# Fitting a minibinder to a tetratricopeptide repeat protein

How does a small binder cover an oily patch while satisfying the charges around it? That was the problem posed by this site on a tetratricopeptide repeat protein, where methionine, phenylalanine and leucine lay among arginines and acidic residues. All structures here were modeled, so every effect on binding was a prediction rather than a measurement.

The target sequence: METNLNNLYLFRALDAYPYELEKAVEALNYALSYDPENAKALHLMAKICDEQLNDFNAAKDFYERALASRMDIPDLYPDYIRFLINNDAPEEAQRLIDFAKSVRGIDKAGIAIVQAQLFESLNQFSEAEKAVKEAKQLALNEGFISFADTMLSRLKRKRKVQENEKRVQEHQSKKEEEANKTNWFQNRLNSLL

The starting binder: GEAEKARVYPVFVKATGLFFDYKEAINRGASQEEIDRALRNLVDRLKSDEFKDALRIMGADELLDILKSDFDTNEEVNKVMRKLMYAYFKWWLR

Predicted starting complex, target first:
Amino acid sequence: METNLNNLYLFRALDAYPYELEKAVEALNYALSYDPENAKALHLMAKICDEQLNDFNAAKDFYERALASRMDIPDLYPDYIRFLINNDAPEEAQRLIDFAKSVRGIDKAGIAIVQAQLFESLNQFSEAEKAVKEAKQLALNEGFISFADTMLSRLKRKRKVQENEKRVQEHQSKKEEEANKTNWFQNRLNSLL
Amino acid sequence: GEAEKARVYPVFVKATGLFFDYKEAINRGASQEEIDRALRNLVDRLKSDEFKDALRIMGADELLDILKSDFDTNEEVNKVMRKLMYAYFKWWLR
């Protein structure tokens, strides 16, 4: 009986999301009043708080409760990990990635993609490329492989820009270093004369 | 810190694995004997000295009392696991 009522409110929320946000939240609040541990309701509330309301503390609370309620929802992990990445919590994101690898039935290719997204957010493009290549090795779906190749192209461009910026910076540092040696040498000569 | 996380992590990964075994047995309609065995394996792990030590490392000593009770129904096991995993994730992610 409780399960049927929770399903009704959850269906109403899914029908309303994302275009009738107030209706979606109202339906989710009803579902949570009947079952405060309804993981699907908690997960959708977390997404709304994160993506629509920009309420980090509320989103984090809902994600924590959803995860504790049901550790076996594969889609929960990528959403929660991306939330942490997008809200400047890379250490927490890495720890959640590490745990997600132990989850039975987890989409291992999907976790490798969020690992790549974490590395990309940290400007670690070489490591991000390695993670995307791992995801491709794990994937059996041609659509996923096409997505991964697009991501690899972006990461390669970002890496080459970063490497070029390092070369320019190194060249400028050498010019400044040589200028400083020239200035030092000239100043020393001037002091002797 | 990181040393404590390295000690606790494998304990909780083992426990969640046994919980998944139990839930999977139920979901696929396994024999009652198989379901009962999976439940016993989980409960024995949760009541082990190793698991209790992990809770102490986490500073979650208040949860030790939960492990003293009997929890032999699906509803009771789910409640216990939710409390344990909530505390674990709050600790693990910090």

The binder met the site with helices 1 and 5. Each mutant was made from the baseline, the best design up to that point, and compared with it.

## Around the target's Met71 and Arg104

With F20Y/R82K, recognition of the target was predicted to deteriorate. In helix 1, the binder's Phe20 had rested against the target's Met71, Asp72 and Arg104, while Arg82 in helix 5 had touched the target's Glu37, Ala68 and Ser69. Both changes looked conservative, yet the mutant could not be placed reliably on the target.

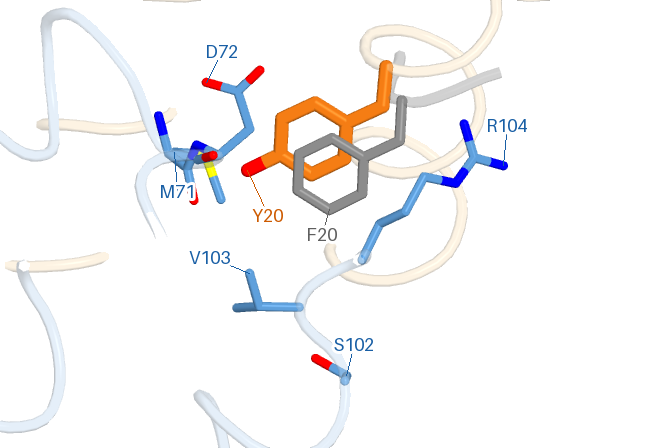
F20Y, with the old side chain in gray, the new one in orange, and target residues including Met71, Asp72 and Arg104 in blue. Throughout, dashed lines are the polar contacts of just the one model drawn; the text goes by what most predictions agree on, which may be fewer bonds.

The G17M/D21W changes severely compromised predicted affinity. Both helix 1 positions had held the target's Arg104, Gly17 through a backbone hydrogen bond and Asp21 through a salt bridge. No trustworthy complex emerged, but added bulk and a missing charge plausibly disturbed that arginine's seat.

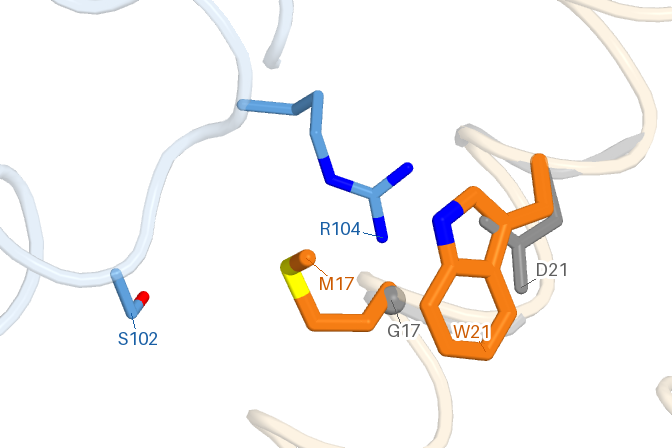
G17M/D21W laid onto the earlier design's pose, beside the target's Ser102 and Arg104.

Next came D21Y/M85V, and the predicted call was much weaker binding. This removed the same carboxylate and shortened the binder's Met85, which had reached from helix 5 to the target's Met71. The binding mode was uncertain, and neither change could be blamed alone.

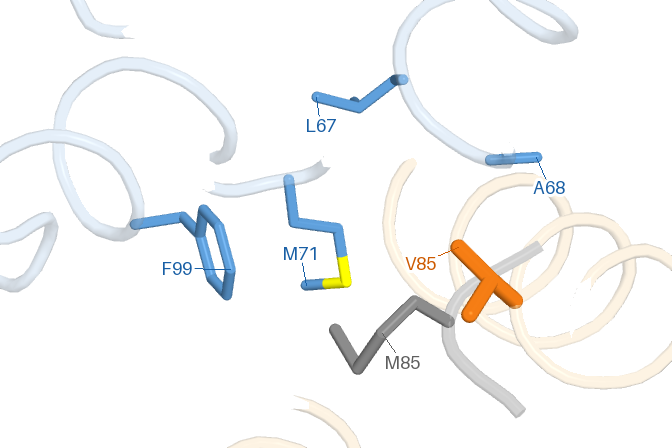
M85V near the target's Leu67, Ala68, Met71 and Phe99.

## The target's Glu64 and Arg95

With T16L/K90T in place, recognition was expected to deteriorate sharply. The binder's Thr16 had touched the target's Met71, and its Lys90 had paired with the target's Glu64. Crowding by leucine or loss of the salt bridge could have mattered, though there was no dependable structure to check.

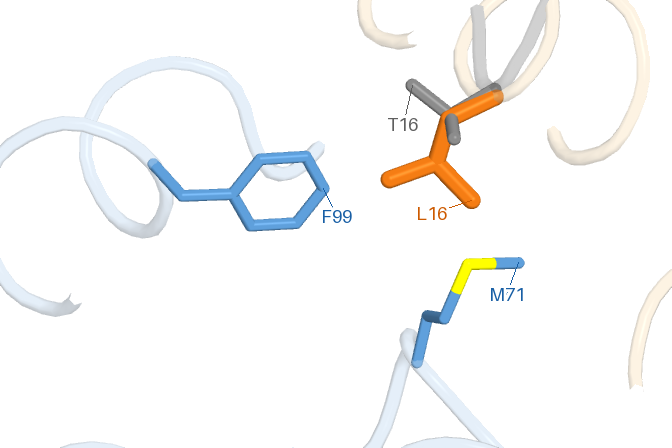
T16L laid onto the earlier design's pose, with the target's Met71 and Phe99.

The E2Y change compromised computed affinity. Glu2, at the start of the binder's helix 1, had formed a salt bridge with the target's Arg95. The mutant's placement was unclear, but since this change stood alone, the negative charge probably mattered.

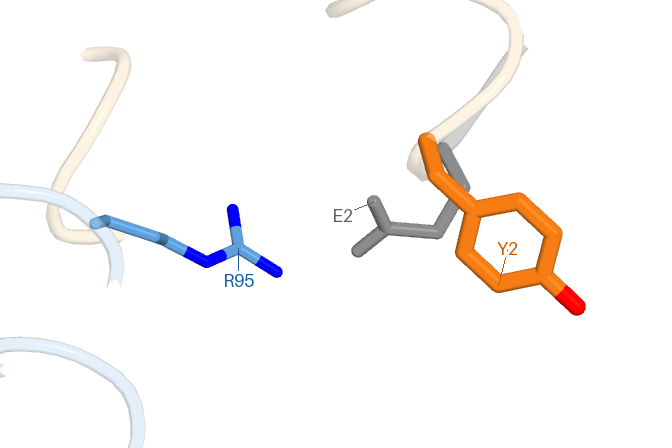
E2Y laid onto the earlier design's pose, next to the target's Arg95.

## Binder position 20 and the target's loops

For F20Y/R82V, the predicted call was greatly reduced binding. Tyrosine again replaced the binder's phenylalanine facing the target's loops, and valine replaced the long arginine that had reached the target's Glu37. With no convincing pose, contacts could not explain the size of the drop.

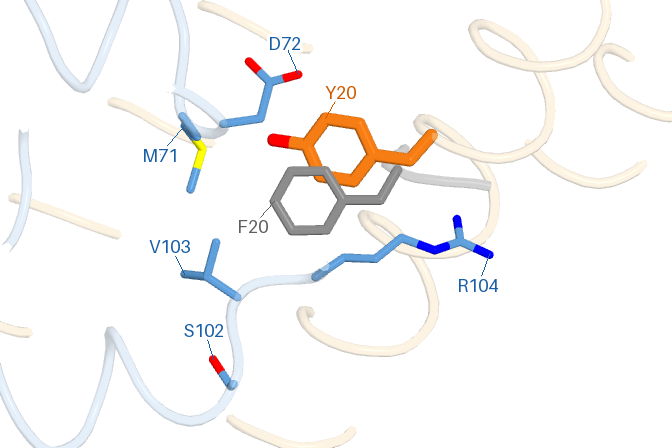
F20Y among the target's Met71, Asp72, Ser102, Val103 and Arg104.

With F20Q, recognition was predicted to improve greatly. The binder's Gln20 still lay against the target's Met71 and Arg104, gave up Asp72, and added a hydrogen bond to the Arg104 backbone. A loop can leave backbone groups free for a partner, and an amide apparently served them better than a phenyl ring. Although the binder's Met85 lost touch with the target's Met71, this mutant became the baseline.

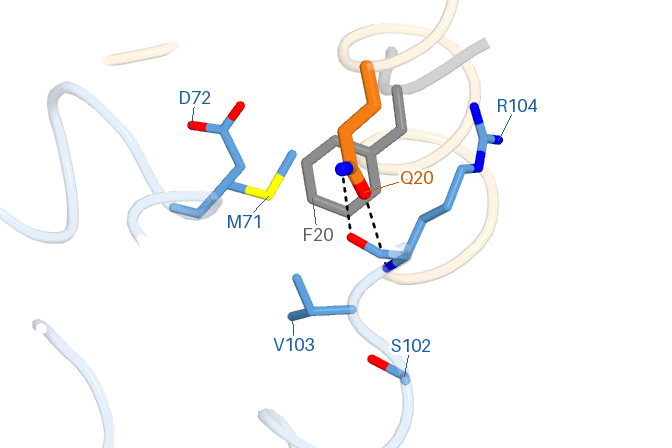
F20Q with the target's Met71, Asp72 and Arg104.

The Q20Y change badly compromised modeled affinity. It removed the amide that had bonded to the target's Arg104 backbone, and no reliable pose remained. Every Tyr20 mutant had lacked one, suggesting that a hydroxyl on a rigid ring fitted poorly here. Gln20 stayed.

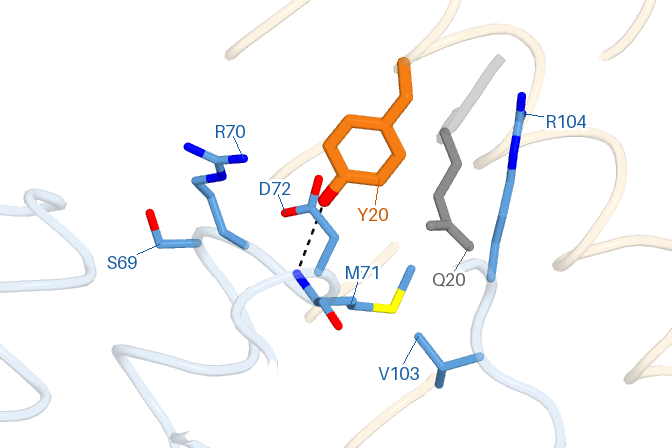
Q20Y near the target's Ser69, Arg70, Met71, Asp72 and Arg104.

## Around the target's Phe99

On Y9F/W92Y, the predicted call was enhanced binding. In helix 1, Phe9 surrendered tyrosine's hydrogen bond to the backbone of the target's Asp98, but nestled against Asp98 and Phe99. In helix 5, the smaller Tyr92 still leaned on the target's Arg95 and bonded to its backbone.

Elsewhere, the binder's Val13 reached the target's Phe99, its Met85 regained the target's Met71 as its Gln20 let go of it, and its Tyr86 hydrogen-bonded to the target's Asp61. The trimmed rings may have let the helices settle more snugly. Both changes entered the baseline and shared the credit.

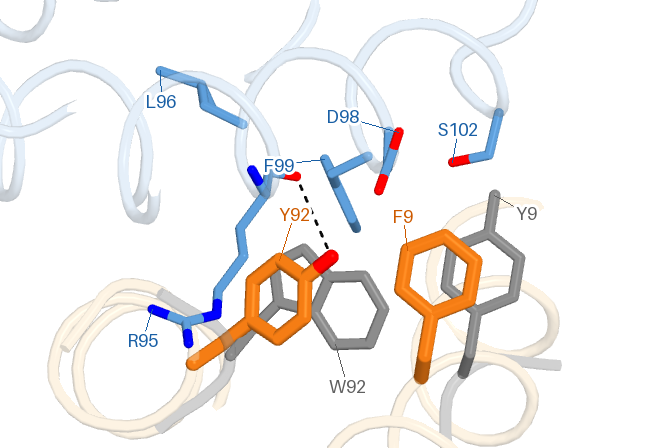
Y9F/W92Y with the target's Arg95, Asp98 and Phe99.

Given E2D/F9M, recognition was expected to deteriorate. The binder's Asp2 preserved the salt bridge to the target's Arg95, while its Met9 kept the target's Phe99 but lost Asp98. A flexible chain perhaps covered this surface less well than a flat ring, though the shorter acid could also have contributed.

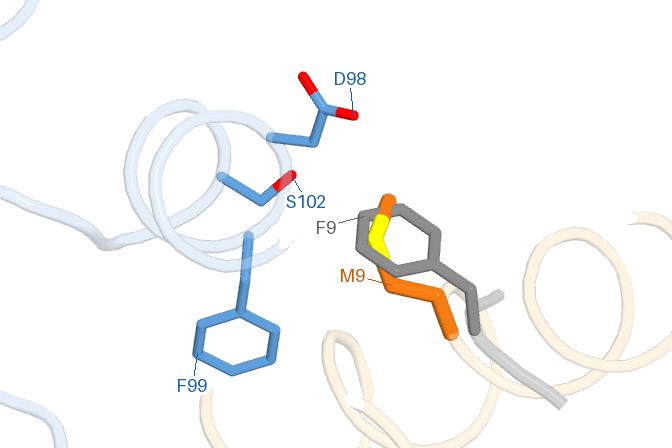
F9M beside the target's Asp98, Phe99 and Ser102.

The F9M/M85I changes lowered predicted affinity. The binder's Met9 again missed the target's Asp98, while its Ile85 retained the target's Ala68 and Met71. Farther off, the binder's Phe19 left that methionine, and its Gln20 and Tyr86 lost their hydrogen bonds to the target. Either change might have shifted the helices.

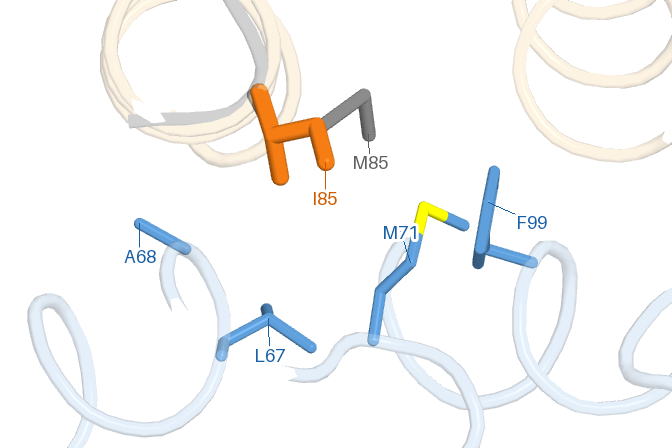
M85I among the target's Leu67, Ala68, Met71 and Phe99.

Then came F9Y/V13M, with a prediction of far weaker binding. The binder's restored Tyr9 bonded to the target's Ser102 but no longer lay against Asp98, and its longer Met13 kept the target's Phe99 while losing Ser102. The hydrogen bonds from the binder's Gln20 and Tyr86 vanished again, so a local gain seemed outweighed by a poorer overall fit.

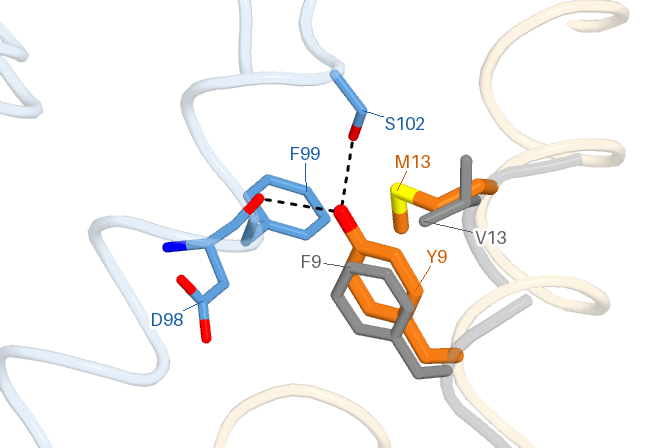
F9Y/V13M with the target's Asp98, Phe99 and Ser102.

## Across the target's face, from Met71 to Arg95

With Q20D/M85V, modeled recognition deteriorated. The binder's Asp20 only grazed the target's Arg104 and lost the bond to its backbone; aspartate is shorter than glutamine and lacks its donor group. The binder's Val85 still met the target's Ala68 and Met71. A new salt bridge from the binder's Lys23 to the target's Asp72 apparently fell short of compensating, as the binder's Phe19 left the target's Met71 and its Tyr86 left the target's Asp61 and Arg65.

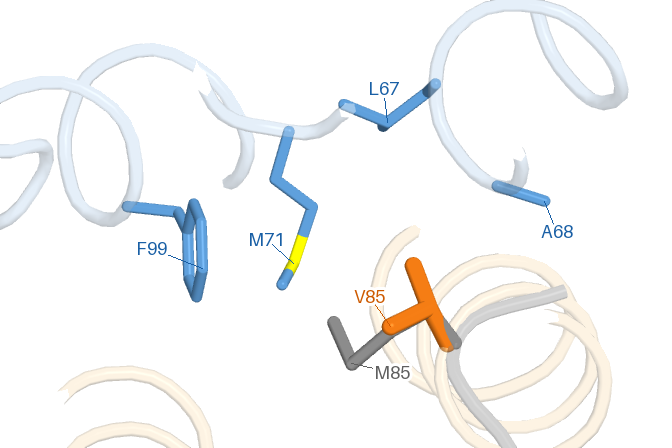
M85V beside the target's Ala68, Met71 and Phe99.

The T16V/Y92F changes boosted predicted affinity. Each removed a hydroxyl from the binder: Val16 stayed against the target's Met71 and Phe99, and Phe92 against the target's Arg95, now hydrogen-bonding through its own backbone. The binder's Arg82 gained contact with the target's Ala68, and the backbone of its Leu93 switched partners from the target's Arg95 to Lys60.

In exchange, the binder's Val13 left the target's Phe99, and its Lys90 lost the salt bridge to the target's Glu64. A closer match to nonpolar surfaces was a plausible reason for the gain, though neither change was tested alone. Both joined the baseline.

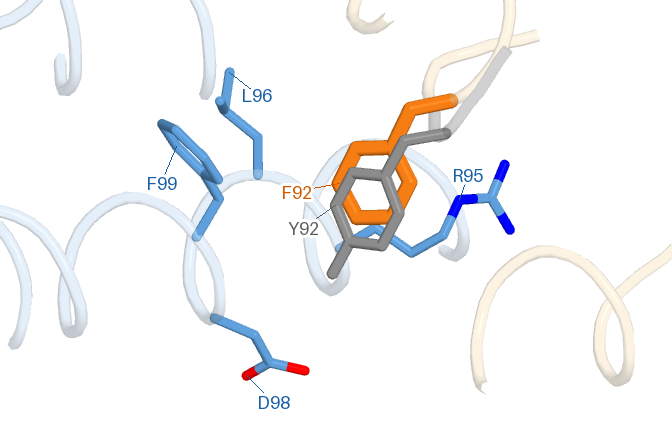
Y92F near the target's Arg95, Leu96, Asp98 and Phe99.

For K5L/F92M, the predicted call was essentially unchanged binding. The binder's Leu5 removed a positive charge beside the target's Arg95 while keeping the contact, and its Met92 reached beyond that arginine to the target's Leu96 and Phe99. However, the binder's Lys90 left the target's Glu64, and its Arg94 lost a backbone hydrogen bond to the target's Arg95. Gains and losses may have canceled, and the baseline stood.

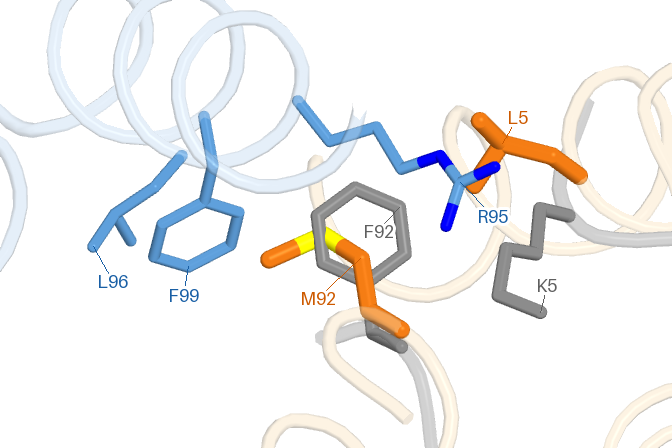
K5L/F92M with the target's Arg95, Leu96 and Phe99.

## The whole interface

The best design carried Y9F/T16V/F20Q/W92F and was predicted to bind far better than the starting binder.

Its sequence: GEAEKARVFPVFVKAVGLFQDYKEAINRGASQEEIDRALRNLVDRLKSDEFKDALRIMGADELLDILKSDFDTNEEVNKVMRKLMYAYFKWFLR

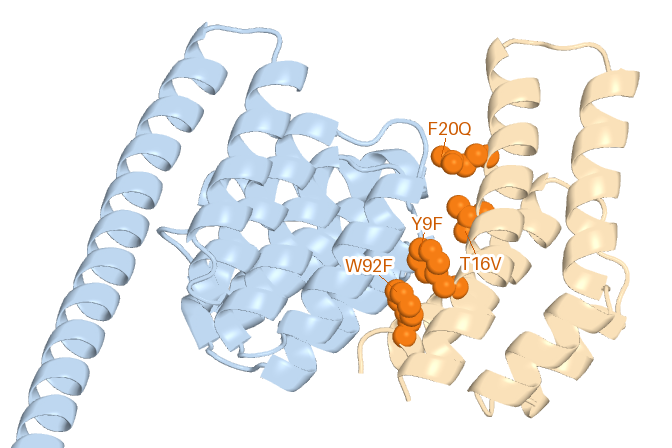
The final complex, with the target in pale blue, the binder in pale orange, and side chains that differ from the start as orange spheres.

So what did this target want? Most clearly, the predictions favored glutamine at binder position 20, a neutral amide able to reach the backbone of the target's Arg104. They also favored keeping the binder's small Gly17 and acidic Asp21 beside that arginine, and an acid at binder position 2 facing the target's Arg95.

Across the target's Met71, Phe99 and Arg95, the models preferred the binder's nonpolar Phe9, Val13, Val16, Met85 and Phe92, although that evidence came from paired changes, and methionine at 92 was tolerated alongside Leu5. The binder's Phe19, Tyr88, Phe89 and Leu93 added packing, and its Glu24 and Tyr86 added polar contacts, but none was varied.

The predictions argued against tyrosine at binder positions 2 and 20 and, less directly, against aspartate at 20, methionine at 9, branching at 85, shortening Arg82, or extra bulk at 13, 16, 17 and 21.